Biochemist: The target is a group-specific protein from Bacillaceae: MTQRYFLAAKKRLPIGIFGRKETKRVERDKAFLGSELDFAAIVVREIKKTEIPSHLRNPFCVSITPEGGQFKNGCETNLKCLQLLFNYIQDMKDELFTLEFYTAWYGEENNPVSNYSELNFKDLVSPLQLILADREYVLLTKKDW

The starting antibody Fv is: VH: QVQLQESGPGLVKPSETLSLTCTVSGFPVSKSKWHWVRQAPGKGLEWLGVIGPDGNTSYNTPFTSRLTISVDTSKNQFSLKLSSVTAADTAVYYCARRKDSALVHWGQGTLVTVSS VL: EIVLTQSPDFQSVTPKEKVTITCRASQSVEIFLHWYQQKPDQSPKLLIKHGNFLESGIPSRFSGSGSGTDFTLTINSLEAEDAATYYCQQSNEKPLTFGQGTKLEIK

Backbone model:
Amino acid sequence: MTQRYFLAAKKRLPIGIFGRKETKRVERDKAFLGSELDFAAIVVREIKKTEIPSHLRNPFCVSITPEGGQFKNGCETNLKCLQLLFNYIQDMKDELFTLEFYTAWYGEENNPVSNYSELNFKDLVSPLQLILADREYVLLTKKDW
Amino acid sequence: QVQLQESGPGLVKPSETLSLTCTVSGFPVSKSKWHWVRQAPGKGLEWLGVIGPDGNTSYNTPFTSRLTISVDTSKNQFSLKLSSVTAADTAVYYCARRKDSALVHWGQGTLVTVSS
Amino acid sequence: EIVLTQSPDFQSVTPKEKVTITCRASQSVEIFLHWYQQKPDQSPKLLIKHGNFLESGIPSRFSGSGSGTDFTLTINSLEAEDAATYYCQQSNEKPLTFGQGTKLEIK
Repeated sequence: MTQRYFLAAKKRLPIGIFGRKETKRVERDKAFLGSELDFAAIVVREIKKTEIPSHLRNPFCVSITPEGGQFKNGCETNLKCLQLLFNYIQDMKDELFTLEFYTAWYGEENNPVSNYSELNFKDLVSPLQLILADREYVLLTKKDW
Repeated sequence: QVQLQESGPGLVKPSETLSLTCTVSGFPVSKSKWHWVRQAPGKGLEWLGVIGPDGNTSYNTPFTSRLTISVDTSKNQFSLKLSSVTAADTAVYYCARRKDSALVHWGQGTLVTVSS
Repeated sequence: EIVLTQSPDFQSVTPKEKVTITCRASQSVEIFLHWYQQKPDQSPKLLIKHGNFLESGIPSRFSGSGSGTDFTLTINSLEAEDAATYYCQQSNEKPLTFGQGTKLEIK
């Protein structure tokens, strides 16, 4: 089962691969890839409106896939993936009034939300706050009220 | 479990001050936003105001000169004072907790009658 | 301030039928629209938050939809216990405002 993660906003969100380091051949007989940590990344893809989970109502939705790790506490690769997601969101916070953040297992994206919460962007201070339970929905907002 | 209970006099004379207390159990009063809402007999719901964890208040426009909302962290309570009441202030008064922009926990309500 | 207009004001309904209540905002409230149920002599009870998220413990026959200015509360198979007054409420901006209410009665 693959756990999927989504961000949705009123503005287009940056896409691409974040955090992956380019591995270069140093010498022919000593060519090697970097550490396991160098491969930890997040992959952000825009998804079609027909594929947006029904719980997300903003028009611009991306899927976020952790590679080399998971969005979970634990090992260094997981913590790097969480840090990359945290930086991605923090780089966008000044441009967004709201940001919908949601996770579900593949095929269950439209099942009822298990938990709903709001989090002000100013209160997002740790990557660990981005660890979601299955079908957890978080609304990130600048709304002071 | 979060529980809210209003308390205070059920009868207040015109021109005097209506004073109510909401006692909160199961959650620190210092960690949430707390609202007062009222409902005149047979009428709809009317928002009065809110107090946040920083002590900042916001009041609905008709009440800005008469309404004070305050917090007592030592008793885990928040309070409403509405001065210069008239018969138009007769209502059931509710305290409520805001979570995720919604009023998720409500007290049972207390009827306050303004009469001579 | 944002005015919320519910429709209908009153409806008499046969059990097991579908009921639809609408709430129209005078300006966009985005997703910051909530639905409450109030039975006689009781405090309001949160049913749905942010237009379509069912509050924990609320029966699945209740659902909500909408964003912006137009919102709908649906009861898919009305039960006798659903006789109550229903309010929408916006929290997009201060002052917080409620719709005028929709009273449902059982035929």

Structural biologist: Both the structures and the changes in binding are computed predictions, not measurements. Numbering is sequential along each chain, with H: and L: marking the antibody's heavy and light chains and target residues left unprefixed.

Biochemist: Does binding rise after L:K94L?

Structural biologist: No, it is predicted to fall. The lysine in CDR-L3 rests against W145. Leucine could in principle cover a tryptophan too, but this variant has no reliably modelled complex, so the cause is unclear. The lysine stays.

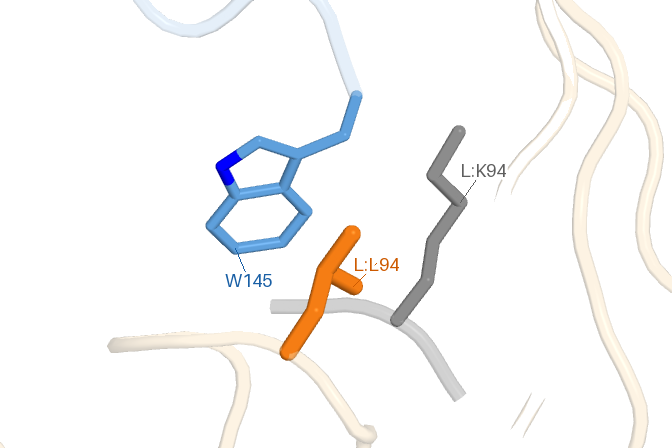
L:K94L near W145, with the old side chain gray, the new one orange and the target blue. Throughout, dashed lines are the polar contacts of just the one model drawn; a bond that most other predictions lack is treated as absent in the text.

Biochemist: What happens when the binder carries H:K33S/L:K94L?

Structural biologist: Predicted binding deteriorates sharply, and the pair is dropped. H:K33, in CDR-H1, hydrogen-bonds to the backbone of D144. The fall exceeds that for L:K94L alone, perhaps because serine cannot reach as far, though there is no dependable structure to confirm it.

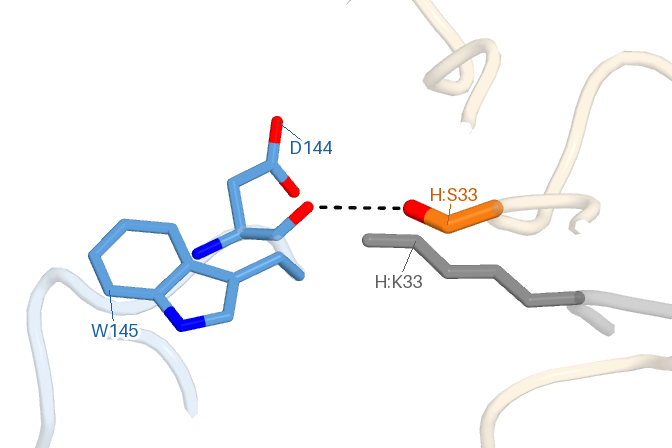
H:K33S beside target residues D144 and W145.

Biochemist: What's the effect of L:E93I?

Structural biologist: Neutral, by prediction. Glutamate and isoleucine both only graze W145, so this CDR-L3 position seems too peripheral for its charge to matter much. The starting design stands.

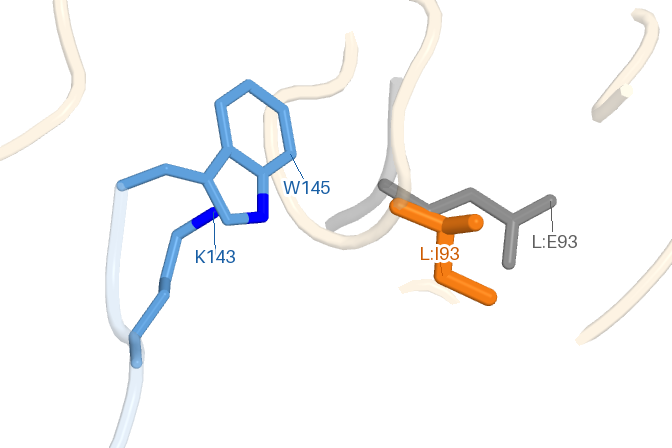
L:E93I with the target's K143 and W145.

Biochemist: Is binding diminished in the L:H50Q variant?

Structural biologist: No, computed binding is about the same. Like this CDR-L2 histidine, glutamine hydrogen-bonds to Y116 and E118 and, through its backbone, to R57. It stops packing against E118, and L:F32 leaves T98, but the amide appears an adequate polar substitute. With nothing gained, histidine remains.

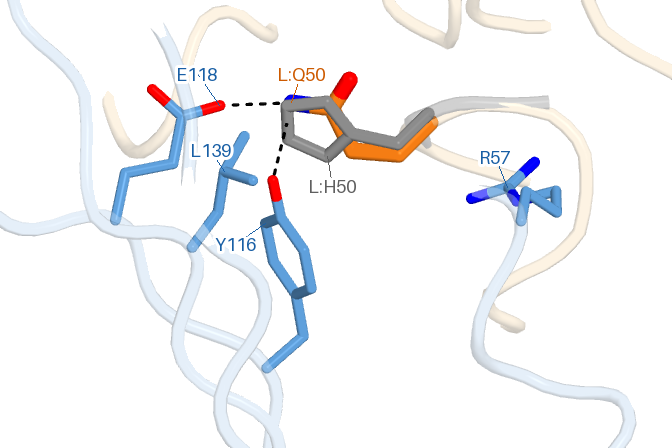
L:H50Q among target residues R57, Y116, E118 and L139.

Biochemist: Can H:R98Y/L:L96W be regarded as beneficial?

Structural biologist: No, it is predicted to be highly detrimental. H:R98 in CDR-H3 and L:L96 in CDR-L3 both lie against W145, and the arginine also bonds to its backbone. The variant finds no convincing placement and is set aside. Two new aromatic rings may crowd the tryptophan, but neither can be blamed individually.

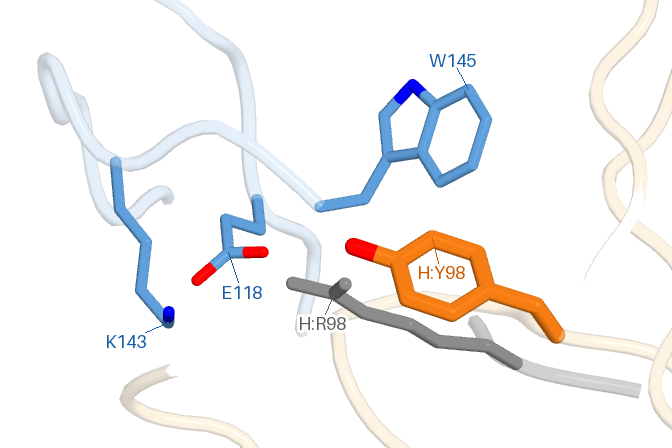
H:R98Y with target residues E118, K143 and W145.

Biochemist: Does binding rise after L:S91L?

Structural biologist: No, modelled binding falls, so serine is retained. This CDR-L3 residue hydrogen-bonds to K143 through its backbone. Leucine has the same backbone groups, which suggests its bulk is the trouble, although its bound arrangement is uncertain.

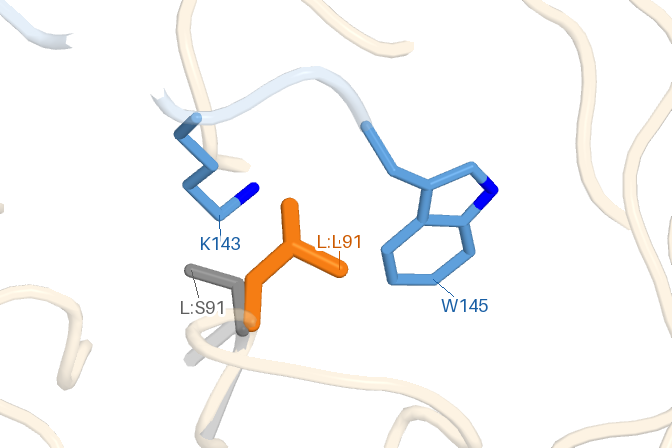
L:S91L near the target's K143 and W145.

Biochemist: What happens to binding with L:E30D?

Structural biologist: It is expected to improve. In CDR-L1, glutamate merely leans on K10, whereas aspartate forms a salt bridge with it. The charge is unchanged, so the shorter side chain probably positions the carboxylate better. This becomes the best design so far.

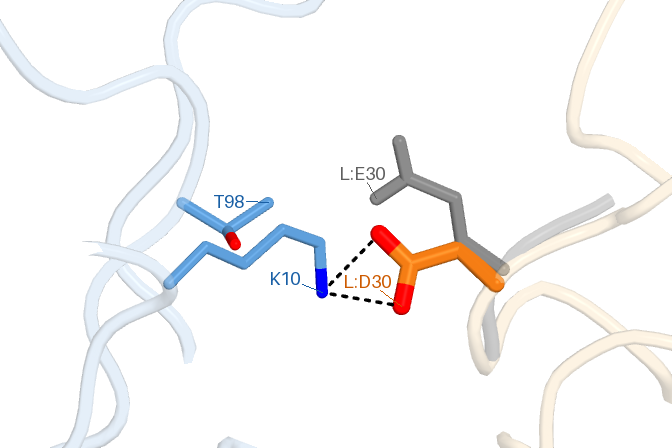
L:E30D beside target residues K10 and T98.

Biochemist: What's the effect of H:S101G?

Structural biologist: Negative, in the predictions. The CDR-H3 serine's hydrogen bond to E118 gives way to one from the glycine backbone. E118 gains a salt bridge with H:R98 but loses its bond to L:H50, and the contacts of H:K33 shift. Losing the hydroxyl and loosening the loop may outweigh the gains. Serine stays.

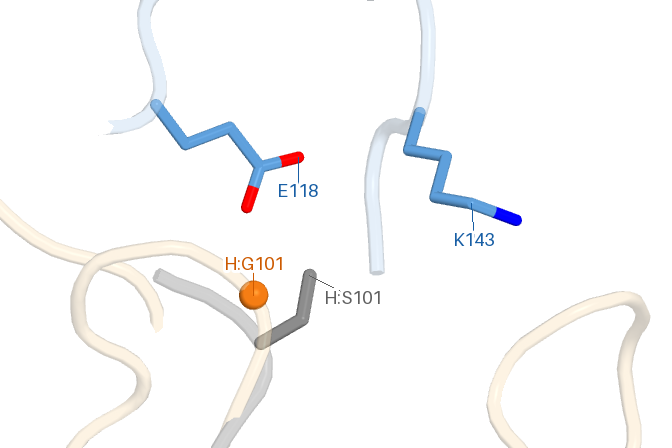
H:S101G with the target's E118 and K143.

Biochemist: Is binding diminished in the L:H50L variant?

Structural biologist: Yes, predicted binding is diminished, and the replacement is discarded. Leucine keeps the backbone bond to R57 and sits against Y116 and L139, but cannot hydrogen-bond to Y116 or E118, and nearby heavy-chain contacts rearrange. Since glutamine is tolerated, a greasy side chain seems ill suited beside these polar groups.

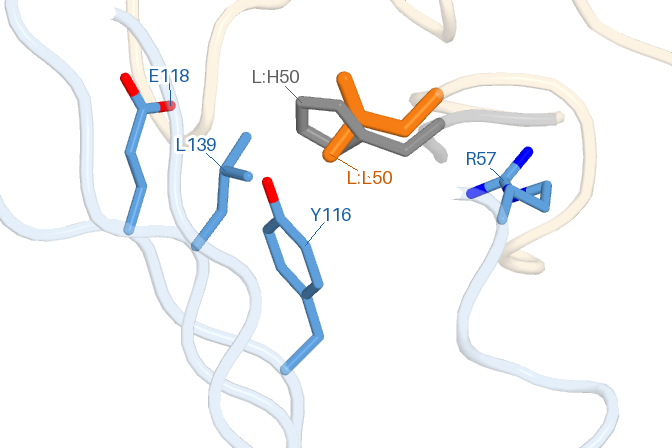
L:H50L among target residues R57, Y116, E118 and L139.

Biochemist: Can H:D100L be considered beneficial?

Structural biologist: No, it is computed to be severely detrimental. This CDR-H3 aspartate lies along the strand carrying Y116, S117 and E118 and hydrogen-bonds to the E118 backbone. Leucine yields no trustworthy complex, plausibly because exposed strand backbone needs a polar partner. Aspartate is kept.

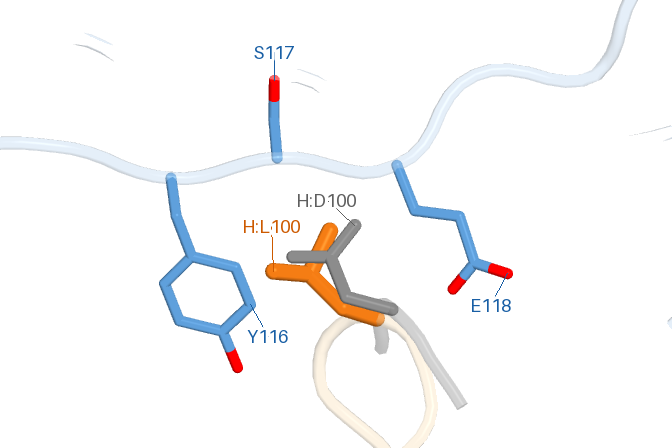
H:D100L alongside the target's Y116, S117 and E118.

Biochemist: Does binding rise after L:I31M/L:H50G?

Structural biologist: Yes, predicted binding rises greatly. Methionine in CDR-L1 preserves isoleucine's packing with R57 and L139 and also reaches E100. Glycine gives up histidine's contacts with Y116 and E118 but keeps the backbone bond to R57. Meanwhile L:F32 meets E118 and H:S101 bonds to K143, although H:R98 sits near that lysine's like charge and H:K33 releases D144. Removing the ring may let neighbours settle closer, but this step cannot apportion the credit. Both replacements join L:E30D in the best design so far.

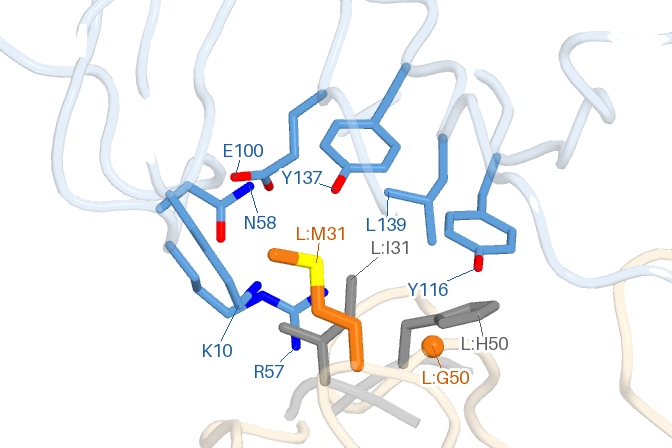
L:I31M/L:H50G with target residues including R57, E100, Y116 and L139.

Biochemist: What happens when this version carries L:K94L?

Structural biologist: Modelled binding stays about level, so lysine remains. Leucine takes over the packing against W145. The L:M31 contact with L139 and the L:N52 bond to R57 disappear, but so does the close approach of H:R98 to K143. The same replacement hurts the starting design, so its cost apparently depends on the surrounding interface.

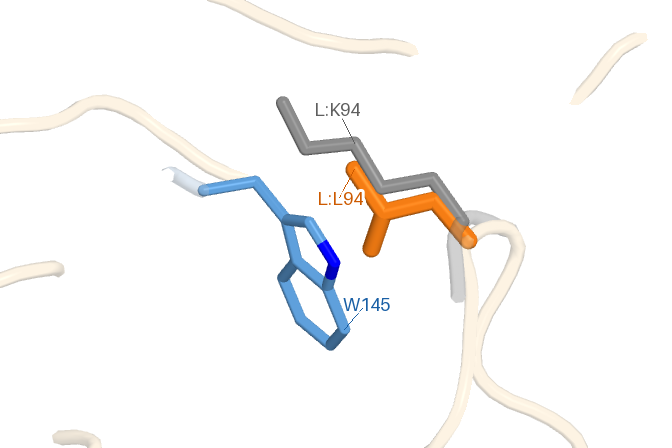
L:K94L next to the target's W145.

Biochemist: What's the effect of H:R98N?

Structural biologist: Positive, as predicted. Arginine contacts W145 and bonds to its backbone, but holds a positive charge near K143. Neutral asparagine hardly reaches W145, and H:H35 and H:S101 now pack there instead, while L:D30 gains contact with F97. Relief of repulsion and this repacking probably outweigh the losses, which include the H:K33 bond to W145. The replacement is carried forward.

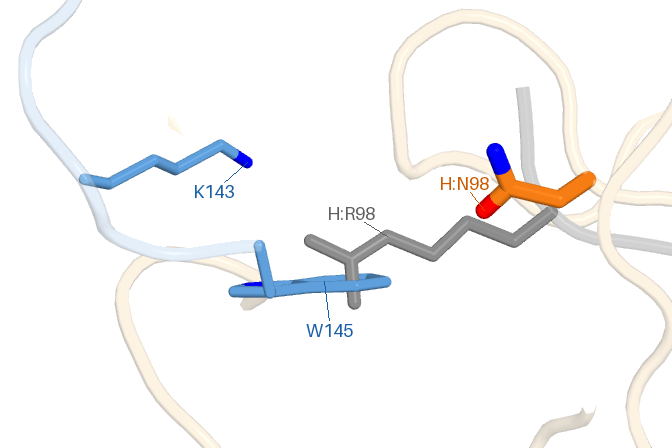
H:R98N near target residues K143 and W145.

Biochemist: Is binding diminished with L:G50S?

Structural biologist: Yes, computed binding is diminished. Serine retains the backbone bond to R57 and adds packing and a hydrogen bond with Y116. However, H:S101 loses W145, and L:D30 loses its F97 contact and its bond to T98. Even a small side chain here may shift how the antibody sits, so glycine stays.

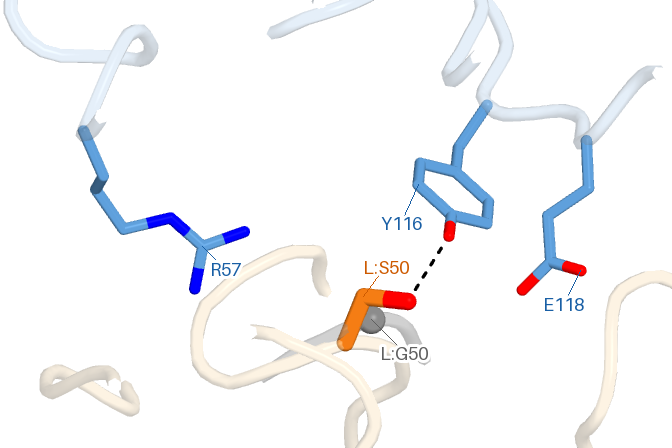
L:G50S with the target's R57, Y116 and E118.

Biochemist: Can H:H35I/L:G51W be regarded as beneficial?

Structural biologist: No, the prediction is strongly unfavorable. Isoleucine in CDR-H1 loses histidine's hold on W145, while tryptophan in CDR-L2 presses against R57, which glycine only brushes. H:S101 and L:D30 lose the same contacts as in the previous step. Lost packing, added bulk or both could be responsible, and neither replacement is kept.

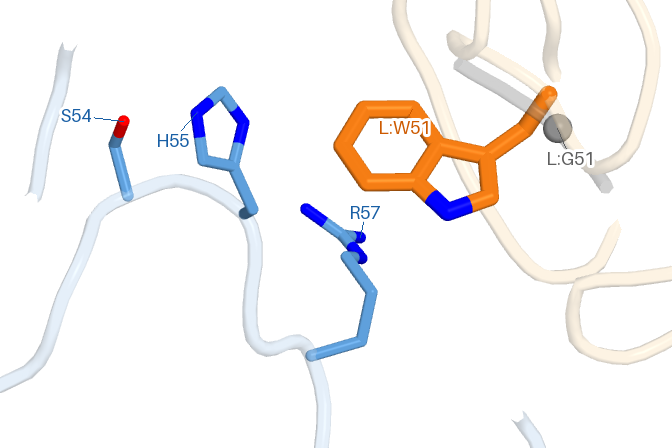
L:G51W beside target residues S54, H55 and R57.

Biochemist: Does binding rise after L:F32W?

Structural biologist: No, it is expected to fall. This CDR-L1 phenylalanine nestles among F97, T98, E118, L139, T141 and K143. Tryptophan hydrogen-bonds to E118 but no longer packs against it or T141. H:H35 and H:S101 also part from W145, and L:D30 from F97. The larger ring probably disturbs a close fit, and phenylalanine is retained.

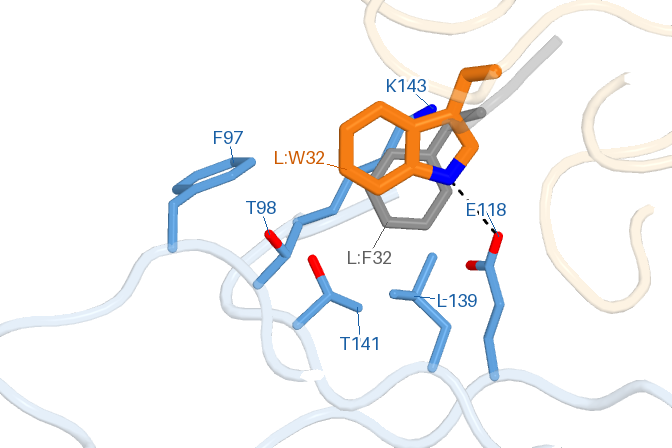
L:F32W among target residues F97, T98, E118, L139, T141 and K143.

Biochemist: Which design ranks best overall?

Structural biologist: The one carrying H:R98N/L:E30D/L:I31M/L:H50G, which is predicted to bind far better than the start and has a confidently modelled interface: VH: QVQLQESGPGLVKPSETLSLTCTVSGFPVSKSKWHWVRQAPGKGLEWLGVIGPDGNTSYNTPFTSRLTISVDTSKNQFSLKLSSVTAADTAVYYCARNKDSALVHWGQGTLVTVSS VL: EIVLTQSPDFQSVTPKEKVTITCRASQSVDMFLHWYQQKPDQSPKLLIKGGNFLESGIPSRFSGSGSGTDFTLTINSLEAEDAATYYCQQSNEKPLTFGQGTKLEIK

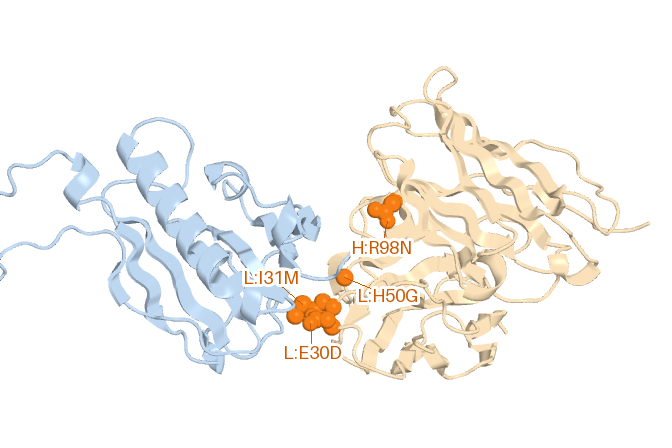
The whole final complex, with the target pale blue, the binder pale orange and side chains that differ from the start as orange spheres.

Biochemist: What does this target want from a binder?

Structural biologist: In CDR-L1, the predictions favor a short acid at L:30 for K10 and phenylalanine at L:32 against the patch around L139 and T141. They favor methionine at L:31, reaching E100, together with glycine at L:50. In CDR-H3, they prefer small polar residues: H:D100 for the strand backbone at E118, H:S101 for E118 and K143, and neutral asparagine over arginine at H:98.

In the modelled complex, H:H35, H:S101, L:S91, L:K94 and L:L96 surround W145. L:K49 and L:F53 cover Y116, and L:N52 and the L:G66 backbone bond to R57, though no step varies those four.

The predictions argue against a positive charge close to K143, leucine at H:100, L:50 or L:91, glycine at H:101 and a larger ring at L:32. The paired replacements that introduce large aromatics near W145 or R57 also fare badly. Overall, they favor side chains that preserve the fit of the whole interface over those that add one local contact at the expense of others.